Designing a helical minibinder against a poly-beta-hydroxybutyrate-responsive repressor

The target is a poly-beta-hydroxybutyrate-responsive repressor from the Terrabacteria group, shown here as a sequence that may be only one domain of the protein.

Target sequence: MAEKDDKDKKAREEELREKAGKANARPKNWMVPFLLLCLREWNSYGYELMERMTAFGFGAMNPGTLYRVLRQMERDGMVSSRWETSGDGPARRVYSITDVGEAYLRFWADSLEQYRRMTDTFFRLYTGRSPEREEE

Starting binder, 93 residues: PSEEDKKIFAEIEALLQQVYNILQEEGGDVSLMITLLYEAIMKANKIKDKKLWRQIGTMLFYAQDAAVDSDYISKEEIAKMINDAIAVSKQNQ

Modelled complex:
Amino acid sequence: MAEKDDKDKKAREEELREKAGKANARPKNWMVPFLLLCLREWNSYGYELMERMTAFGFGAMNPGTLYRVLRQMERDGMVSSRWETSGDGPARRVYSITDVGEAYLRFWADSLEQYRRMTDTFFRLYTGRSPEREEE
Amino acid sequence: PSEEDKKIFAEIEALLQQVYNILQEEGGDVSLMITLLYEAIMKANKIKDKKLWRQIGTMLFYAQDAAVDSDYISKEEIAKMINDAIAVSKQNQ
């Protein structure tokens, strides 16, 4: 009985954690703006993007998700790509940001700033102190 | 190929067999296929023979690209790319 109750509690907690994540939704696909950030600096191969996204905290992201997101971003006009075959290595696809991608990135950055302010307010009220204290 | 390269090709073949099996499954997990191909590409990057590295690497990248577009490319066409890469991997073991 106690072990069964513990499993039910863990299952309920995971369900609640998932719902809380959706209720506190940041952009559903955080990958897109961070991928655009990477491509704003340099044209990149997919595995270079995979490495950088891991450094941003997307360590649970699988490559299948990354490459399908990149292809959808290309279909949406936010990135472009070409096969690069001129080097010493295998043929590889190189991704670049477009003007549409730059515009999306700007809109996302504005939304993220608003989210940051909401987060600061939440923690000020919840803990009695802000995670980051700034002069007003 | 060196003994180290032969081992790498055996590992690539094993990954490609898994990709092929998923491709043949009804409702096969396309994201898992793409991930396994990514792993095969990472292994291929360790191949010391430059000609073999370029050959298998190009085949793996083309197969991955086709898997990403699996809604627009037939399973038969993708399967041929995978089988061709398997054949090259077997030849170099």

Every structure and outcome below was computed by a prediction model; none has been tested in the laboratory.

The binder meets the target mainly through its second and third helices. The site has three parts. The first is a helical surface on the target made of Y47, M50, P63, G64 and Y67, which is largely nonpolar and aromatic. The second is a run of arginines: R68, R71 and R75 on a helix, with R93 nearby on a strand. The third is a strand-and-loop edge formed by W83, R92 and the loop from G87 to A91.

In the starting pose, binder helix 2 covers the first part. I34 packs against G64, Y67 and R68, T35 against P63, and Y38 against Y47, M50, P63 and Y67. Helix 3 spans the other two. W53, R54, T58, F61 and Y62 line the strand-and-loop edge, while D65 and D69 face the arginines and Q64 and V68 lie against Y67. Each mutant below was built on the parent sequence, meaning the best design up to that point.

1. The first mutant carried Y38L. Y38 is on binder helix 2, where its ring packed against target residues Y47, M50, P63 and Y67. The mutant came out far behind the parent sequence in the prediction, so the parent was kept. The model gave no reliable placement for L38, so its new contacts cannot be described. Leucine is nonpolar but has no aromatic ring, and that loss probably matters on a surface containing two tyrosines.

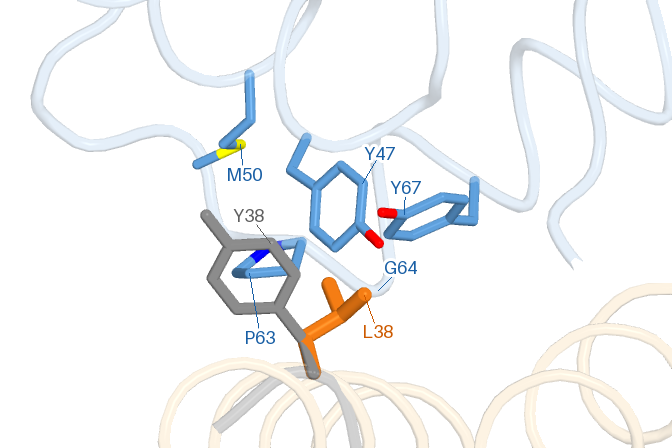
Y38L laid onto the earlier design's pose, with target residues Y47, M50, P63, G64 and Y67; the old side chain is gray, the new one orange and the target's residues blue. Each close-up shows one of several predicted models, with close polar atoms joined by dashes; the text goes by what most predictions agree on, which may be fewer bonds.

2. The next mutant combined R54F + D65W, both on helix 3. R54 hydrogen-bonded through its side chain to the backbone of target D88 and packed on D88 and G89. D65 formed salt bridges with target R71 and R93 and lay against W83. Predicted binding was much weaker for the pair, and neither edit was carried forward. Neither new side chain could be placed with confidence. Both edits replaced a charged residue with a nonpolar or largely nonpolar aromatic one, and losing the acid beside two arginines is a likely part of the cost, though the pair cannot be separated here.

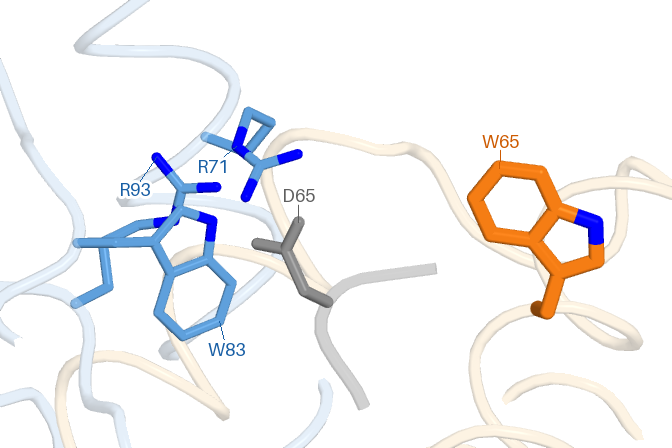
D65W laid onto the earlier design's pose, with target residues R71, W83 and R93.

3. D65S was then made alone in the parent sequence, again replacing the acid that bridged target R71 and R93 and touched W83. This edit was predicted to impair binding severely, and D65 stayed. The position of S65 was not resolved reliably. Serine is small, polar and uncharged, so the likely reason is that nothing remained at this position to pair with the two arginines.

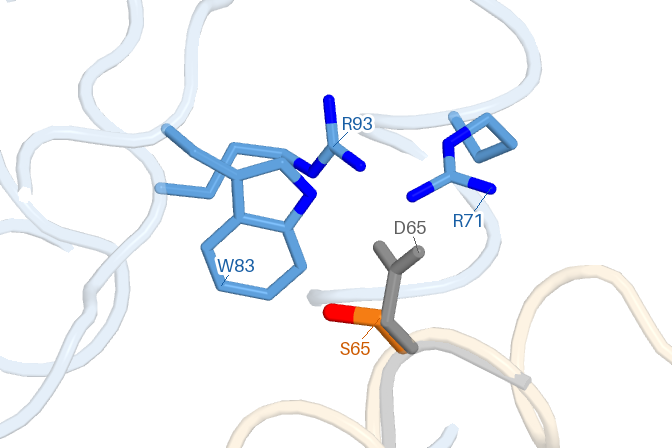
D65S laid onto the earlier design's pose, with target residues R71, W83 and R93.

4. F61L changed a helix 3 residue at the strand-and-loop edge. F61 packed on target W83, P90 and R92. The mutant was predicted to bind less well than the parent sequence, a plain loss rather than a drastic one, and was set aside. No dependable contacts were available for L61. Leucine keeps the nonpolar character but gives up the aromatic ring, which may have weakened the packing near W83.

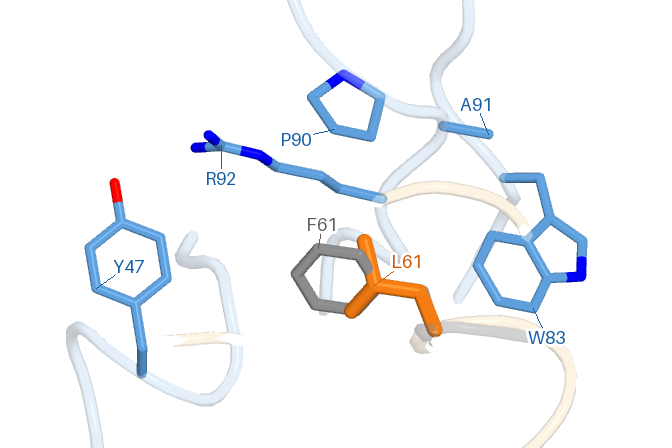
F61L with target residues Y47, W83, P90, A91 and R92.

5. T35N was made on helix 2. T35 packed on target P63, and its side chain hydrogen-bonded to the backbone of G64. In the prediction the mutant fell far behind, and the parent sequence was unchanged. The model was not sure where N35 would sit. Asparagine can also hydrogen-bond, but it is larger than threonine and lacks the methyl group, so it probably suits a spot beside a proline and a glycine less well.

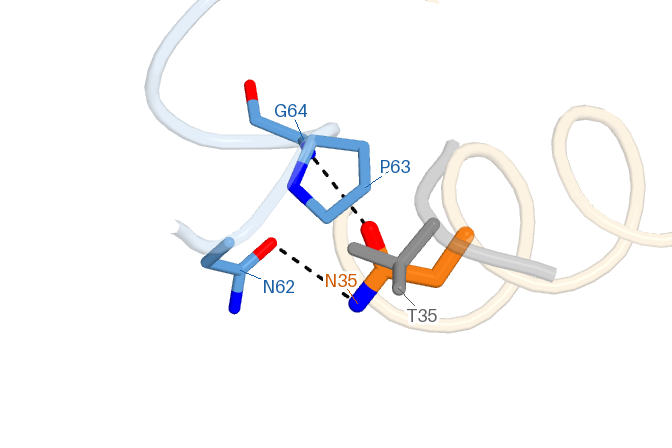
T35N with target residues N62, P63 and G64.

6. D69N tested the second acid of helix 3. D69 formed salt bridges with target R71 and R75 and also packed on R71. A large predicted loss followed, and D69 was retained. N69 had no trustworthy pose. Asparagine is close to aspartate in size but carries no charge, so the missing negative charge is the likeliest explanation.

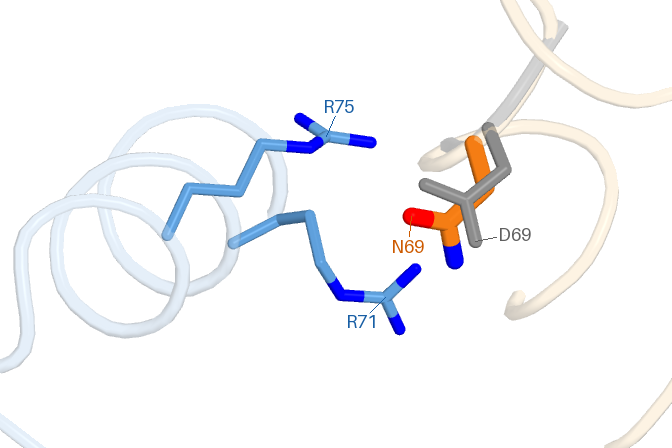
D69N laid onto the earlier design's pose, with target residues R71 and R75.

7. Y72A moved to the loop that follows helix 3. Y72 made only slight contact with target R75. Even so, predicted binding was far weaker, and the tyrosine was kept. A72 was not placed with any certainty. So slight a contact does not account for so large a loss, and the reason remains open.

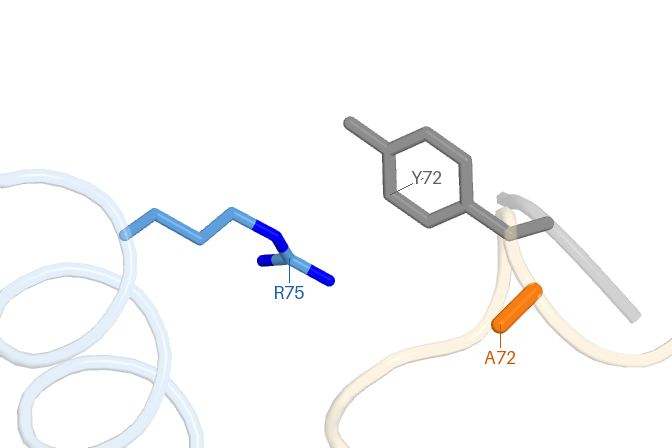
Y72A laid onto the earlier design's pose, with target residue R75.

8. V30I + Y38W placed two larger side chains on helix 2. V30 grazed target R68, while Y38 held the same contacts as before with Y47, M50, P63 and Y67. The double mutant ended far behind the parent sequence in the prediction, and both edits were dropped. Neither new residue had a reliable position. Tryptophan is aromatic but bulkier than tyrosine, so it may have been too large for the space, although V30I could also have contributed.

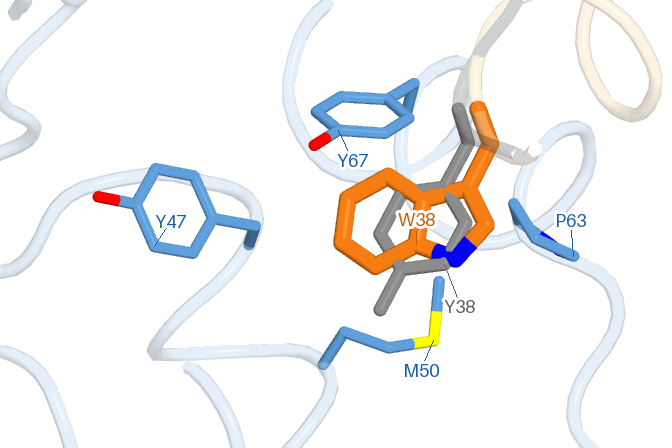
Y38W with target residues Y47, M50, P63 and Y67.

9. Y72Q returned to the loop residue that lightly touched target R75, this time with a polar, uncharged replacement. It too was predicted to weaken binding, though less drastically than Y72A, and the parent sequence stood. The model offered no firm placement for Q72. The contacts again leave the result unexplained.

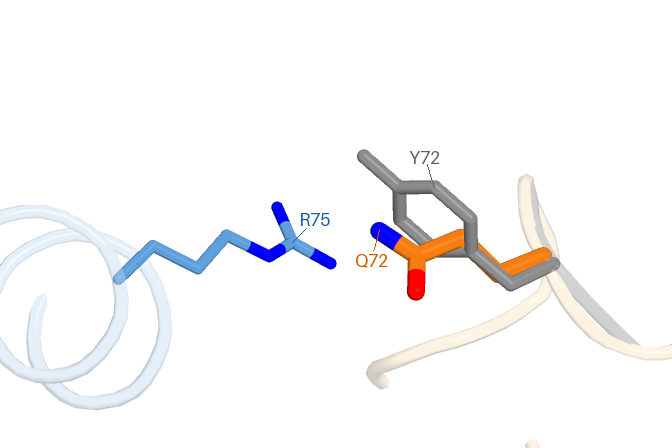
Y72Q with target residue R75.

10. F61L + D69E paired the earlier leucine edit with a longer acid at position 69. F61 packed on target W83, P90 and R92, and D69 bridged R71 and R75. Predicted binding was much weaker, and the parent sequence kept both original residues. Neither replacement settled into a dependable pose. F61L alone had already been unfavorable. Glutamate retains the negative charge, but its extra length may fit poorly here; the effect of D69E alone was not isolated.

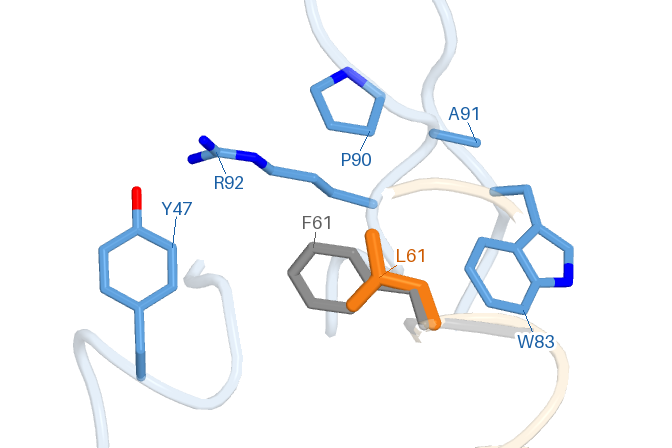
F61L with target residues Y47, W83, P90, A91 and R92.

11. T35S made a smaller change at the helix 2 position that packed on target P63 and hydrogen-bonded to the backbone of G64. The mutant was behind in the prediction, by a plain margin rather than the large one seen for T35N, so T35 remained. Contacts for S35 could not be read with confidence. Serine keeps the hydroxyl but lacks threonine's methyl group, which suggests that the methyl contributes to the packing beside P63.

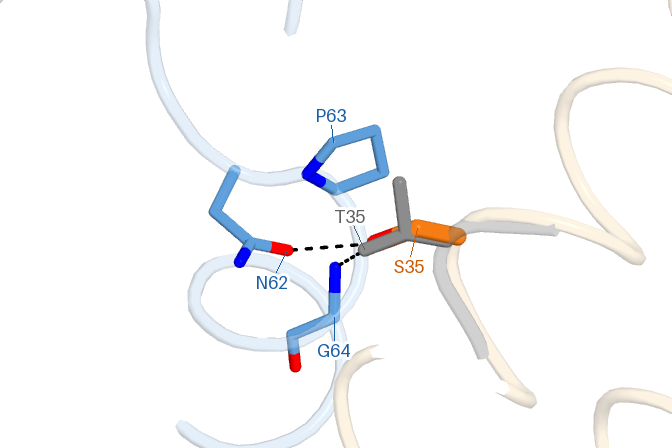
T35S with target residues N62, P63 and G64.

12. V68L enlarged a nonpolar residue on helix 3. V68 packed on target Y67 and R71. This edit was predicted to impair binding, and valine was kept. L68 was left without a reliable pose. Both residues are nonpolar, so the likely difference is size, with leucine perhaps too large for this place.

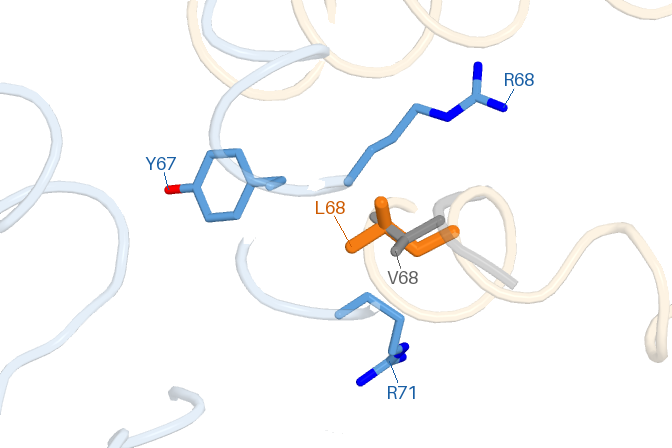
V68L with target residues Y67, R68 and R71.

13. N45D + W53Y joined an edit on helix 2 to one on helix 3. N45 had no steady contact with the target, and W53 packed on G89 and P90 in the loop. The double mutant was predicted to improve binding, and both edits entered the parent sequence. Y53 packed on P90 but no longer on G89, D45 still had no steady contact, and binder M42 now packed on target Y47. Tyrosine keeps an aromatic ring in a smaller side chain, which may suit the loop, but the gain cannot be assigned to either edit.

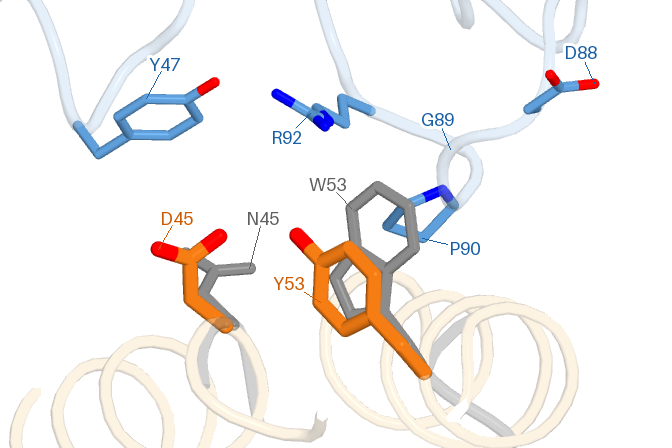
W53Y and N45D with target residues Y47, D88, G89, P90 and R92.

14. Y72R placed a positive charge in the binder loop, where Y72 had lightly touched target R75. The mutant came out ahead in the prediction, and R72 was carried forward. R72 lay close to R75, a like charge that should be unfavorable by itself. At the same time, the neighboring binder residue D71 gained a salt bridge with R75. That new pairing may offset the repulsion, but the contacts do not fully explain the gain.

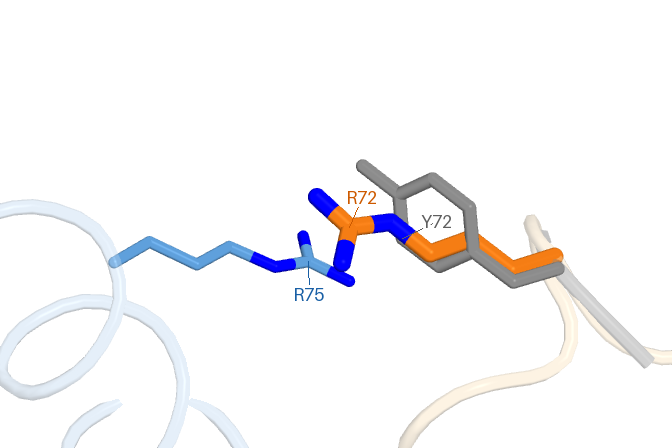
Y72R with target residue R75.

15. Y53M altered the helix 3 residue that now packed on target P90. Predicted binding was far weaker, and Y53 was kept. M53 could not be located with confidence. Methionine is nonpolar and flexible but not aromatic, so losing the ring is a plausible reason.

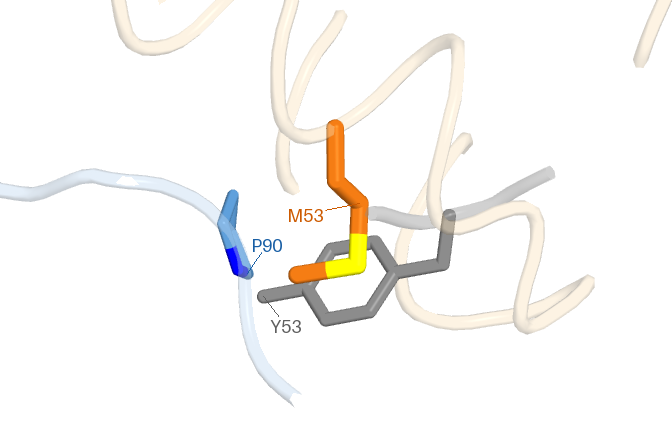
Y53M laid onto the earlier design's pose, with target residue P90.

16. F61E replaced the phenylalanine that packed on target W83, P90 and R92 with an acid. Predicted binding was stronger, and E61 joined the parent sequence. E61 packed on W83, A91 and R92 and formed a salt bridge with R92. Elsewhere, D45 also formed a salt bridge with R92, Y53 hydrogen-bonded to R92 and regained packing on G89, and T58 lost its packing on P90. The likely reason is charge: glutamate can pair with R92, which neither phenylalanine nor leucine can do.

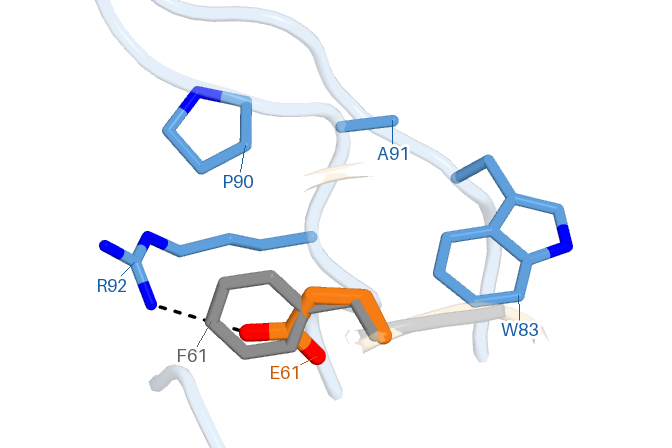
F61E with target residues W83, P90, A91 and R92.

17. D71Y removed the loop acid that formed a salt bridge with target R75. The predicted loss was large, and D71 stayed in the parent sequence. Y71 had no well-defined position. Tyrosine carries no negative charge to pair with R75, and its absence would also leave R72 near R75 without that compensation.

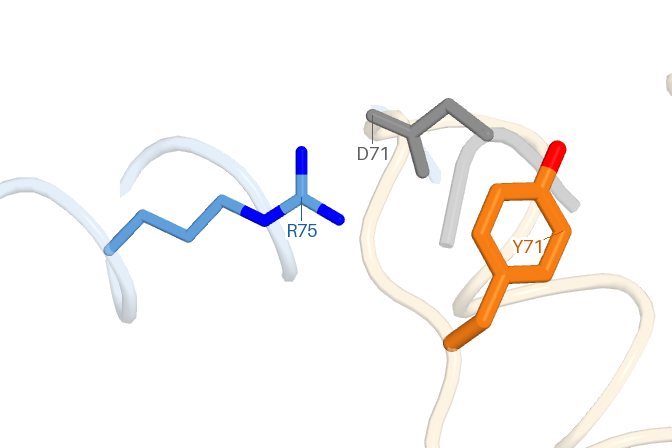
D71Y laid onto the earlier design's pose, with target residue R75.

The best design overall was therefore the F61E mutant, which carries N45D, W53Y, Y72R and F61E relative to the start. It was predicted to bind far better than the starting design, with a confident modelled interface.

Final binder: PSEEDKKIFAEIEALLQQVYNILQEEGGDVSLMITLLYEAIMKADKIKDKKLYRQIGTMLEYAQDAAVDSDRISKEEIAKMINDAIAVSKQNQ

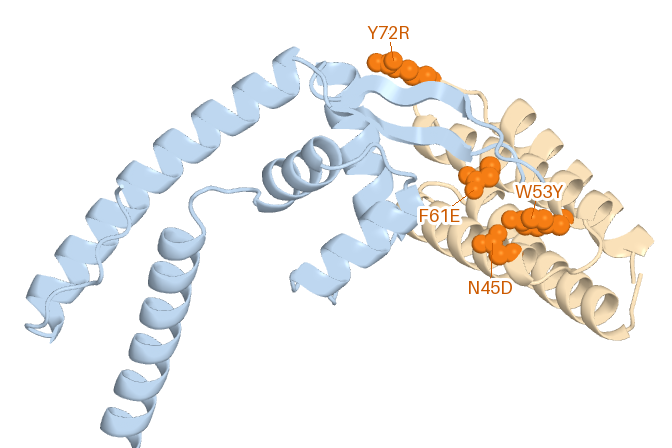
The whole final complex, with the target pale blue, the binder pale orange and the side chains that differ from the start shown as orange spheres.

What this target wants from a binder, as far as the predictions show, is an aromatic and nonpolar patch on one side and well-placed negative charge on the other. On helix 2, they favor tyrosine at position 38 against Y47, M50, P63 and Y67. Leucine was predicted to be much worse, and tryptophan also failed, though only alongside V30I. Position 35 favors threonine, small enough to sit by P63 and G64 yet able to hydrogen-bond to the G64 backbone; serine and asparagine both lost ground. I34 packs in the same region but was never varied.

On helix 3, the predictions favor keeping the acids that face the arginines. D65 pairs with R71 and R93, and D69 with R71 and R75. Removing the charge alone at either position was costly, and lengthening D69 to glutamate did not help in the one combination tried. Between them, V68 is best left as valine rather than leucine.

At the strand-and-loop edge, position 61 favors glutamate, which can reach R92 while still packing on W83. Position 53 favors an aromatic residue over methionine, but whether tyrosine is better than tryptophan is uncertain because W53Y arrived with N45D. An acid at 45 looks useful once it pairs with R92, though it was never tested alone. In the loop after helix 3, D71 should stay acidic to pair with R75. Arginine at 72 did better than tyrosine, alanine or glutamine, for reasons the contacts only partly reveal.

The main things to avoid are uncharged replacements for the acids facing R71, R75 and R93, loss of the aromatic ring at 38 or 53, and changes in size at 35 or 68.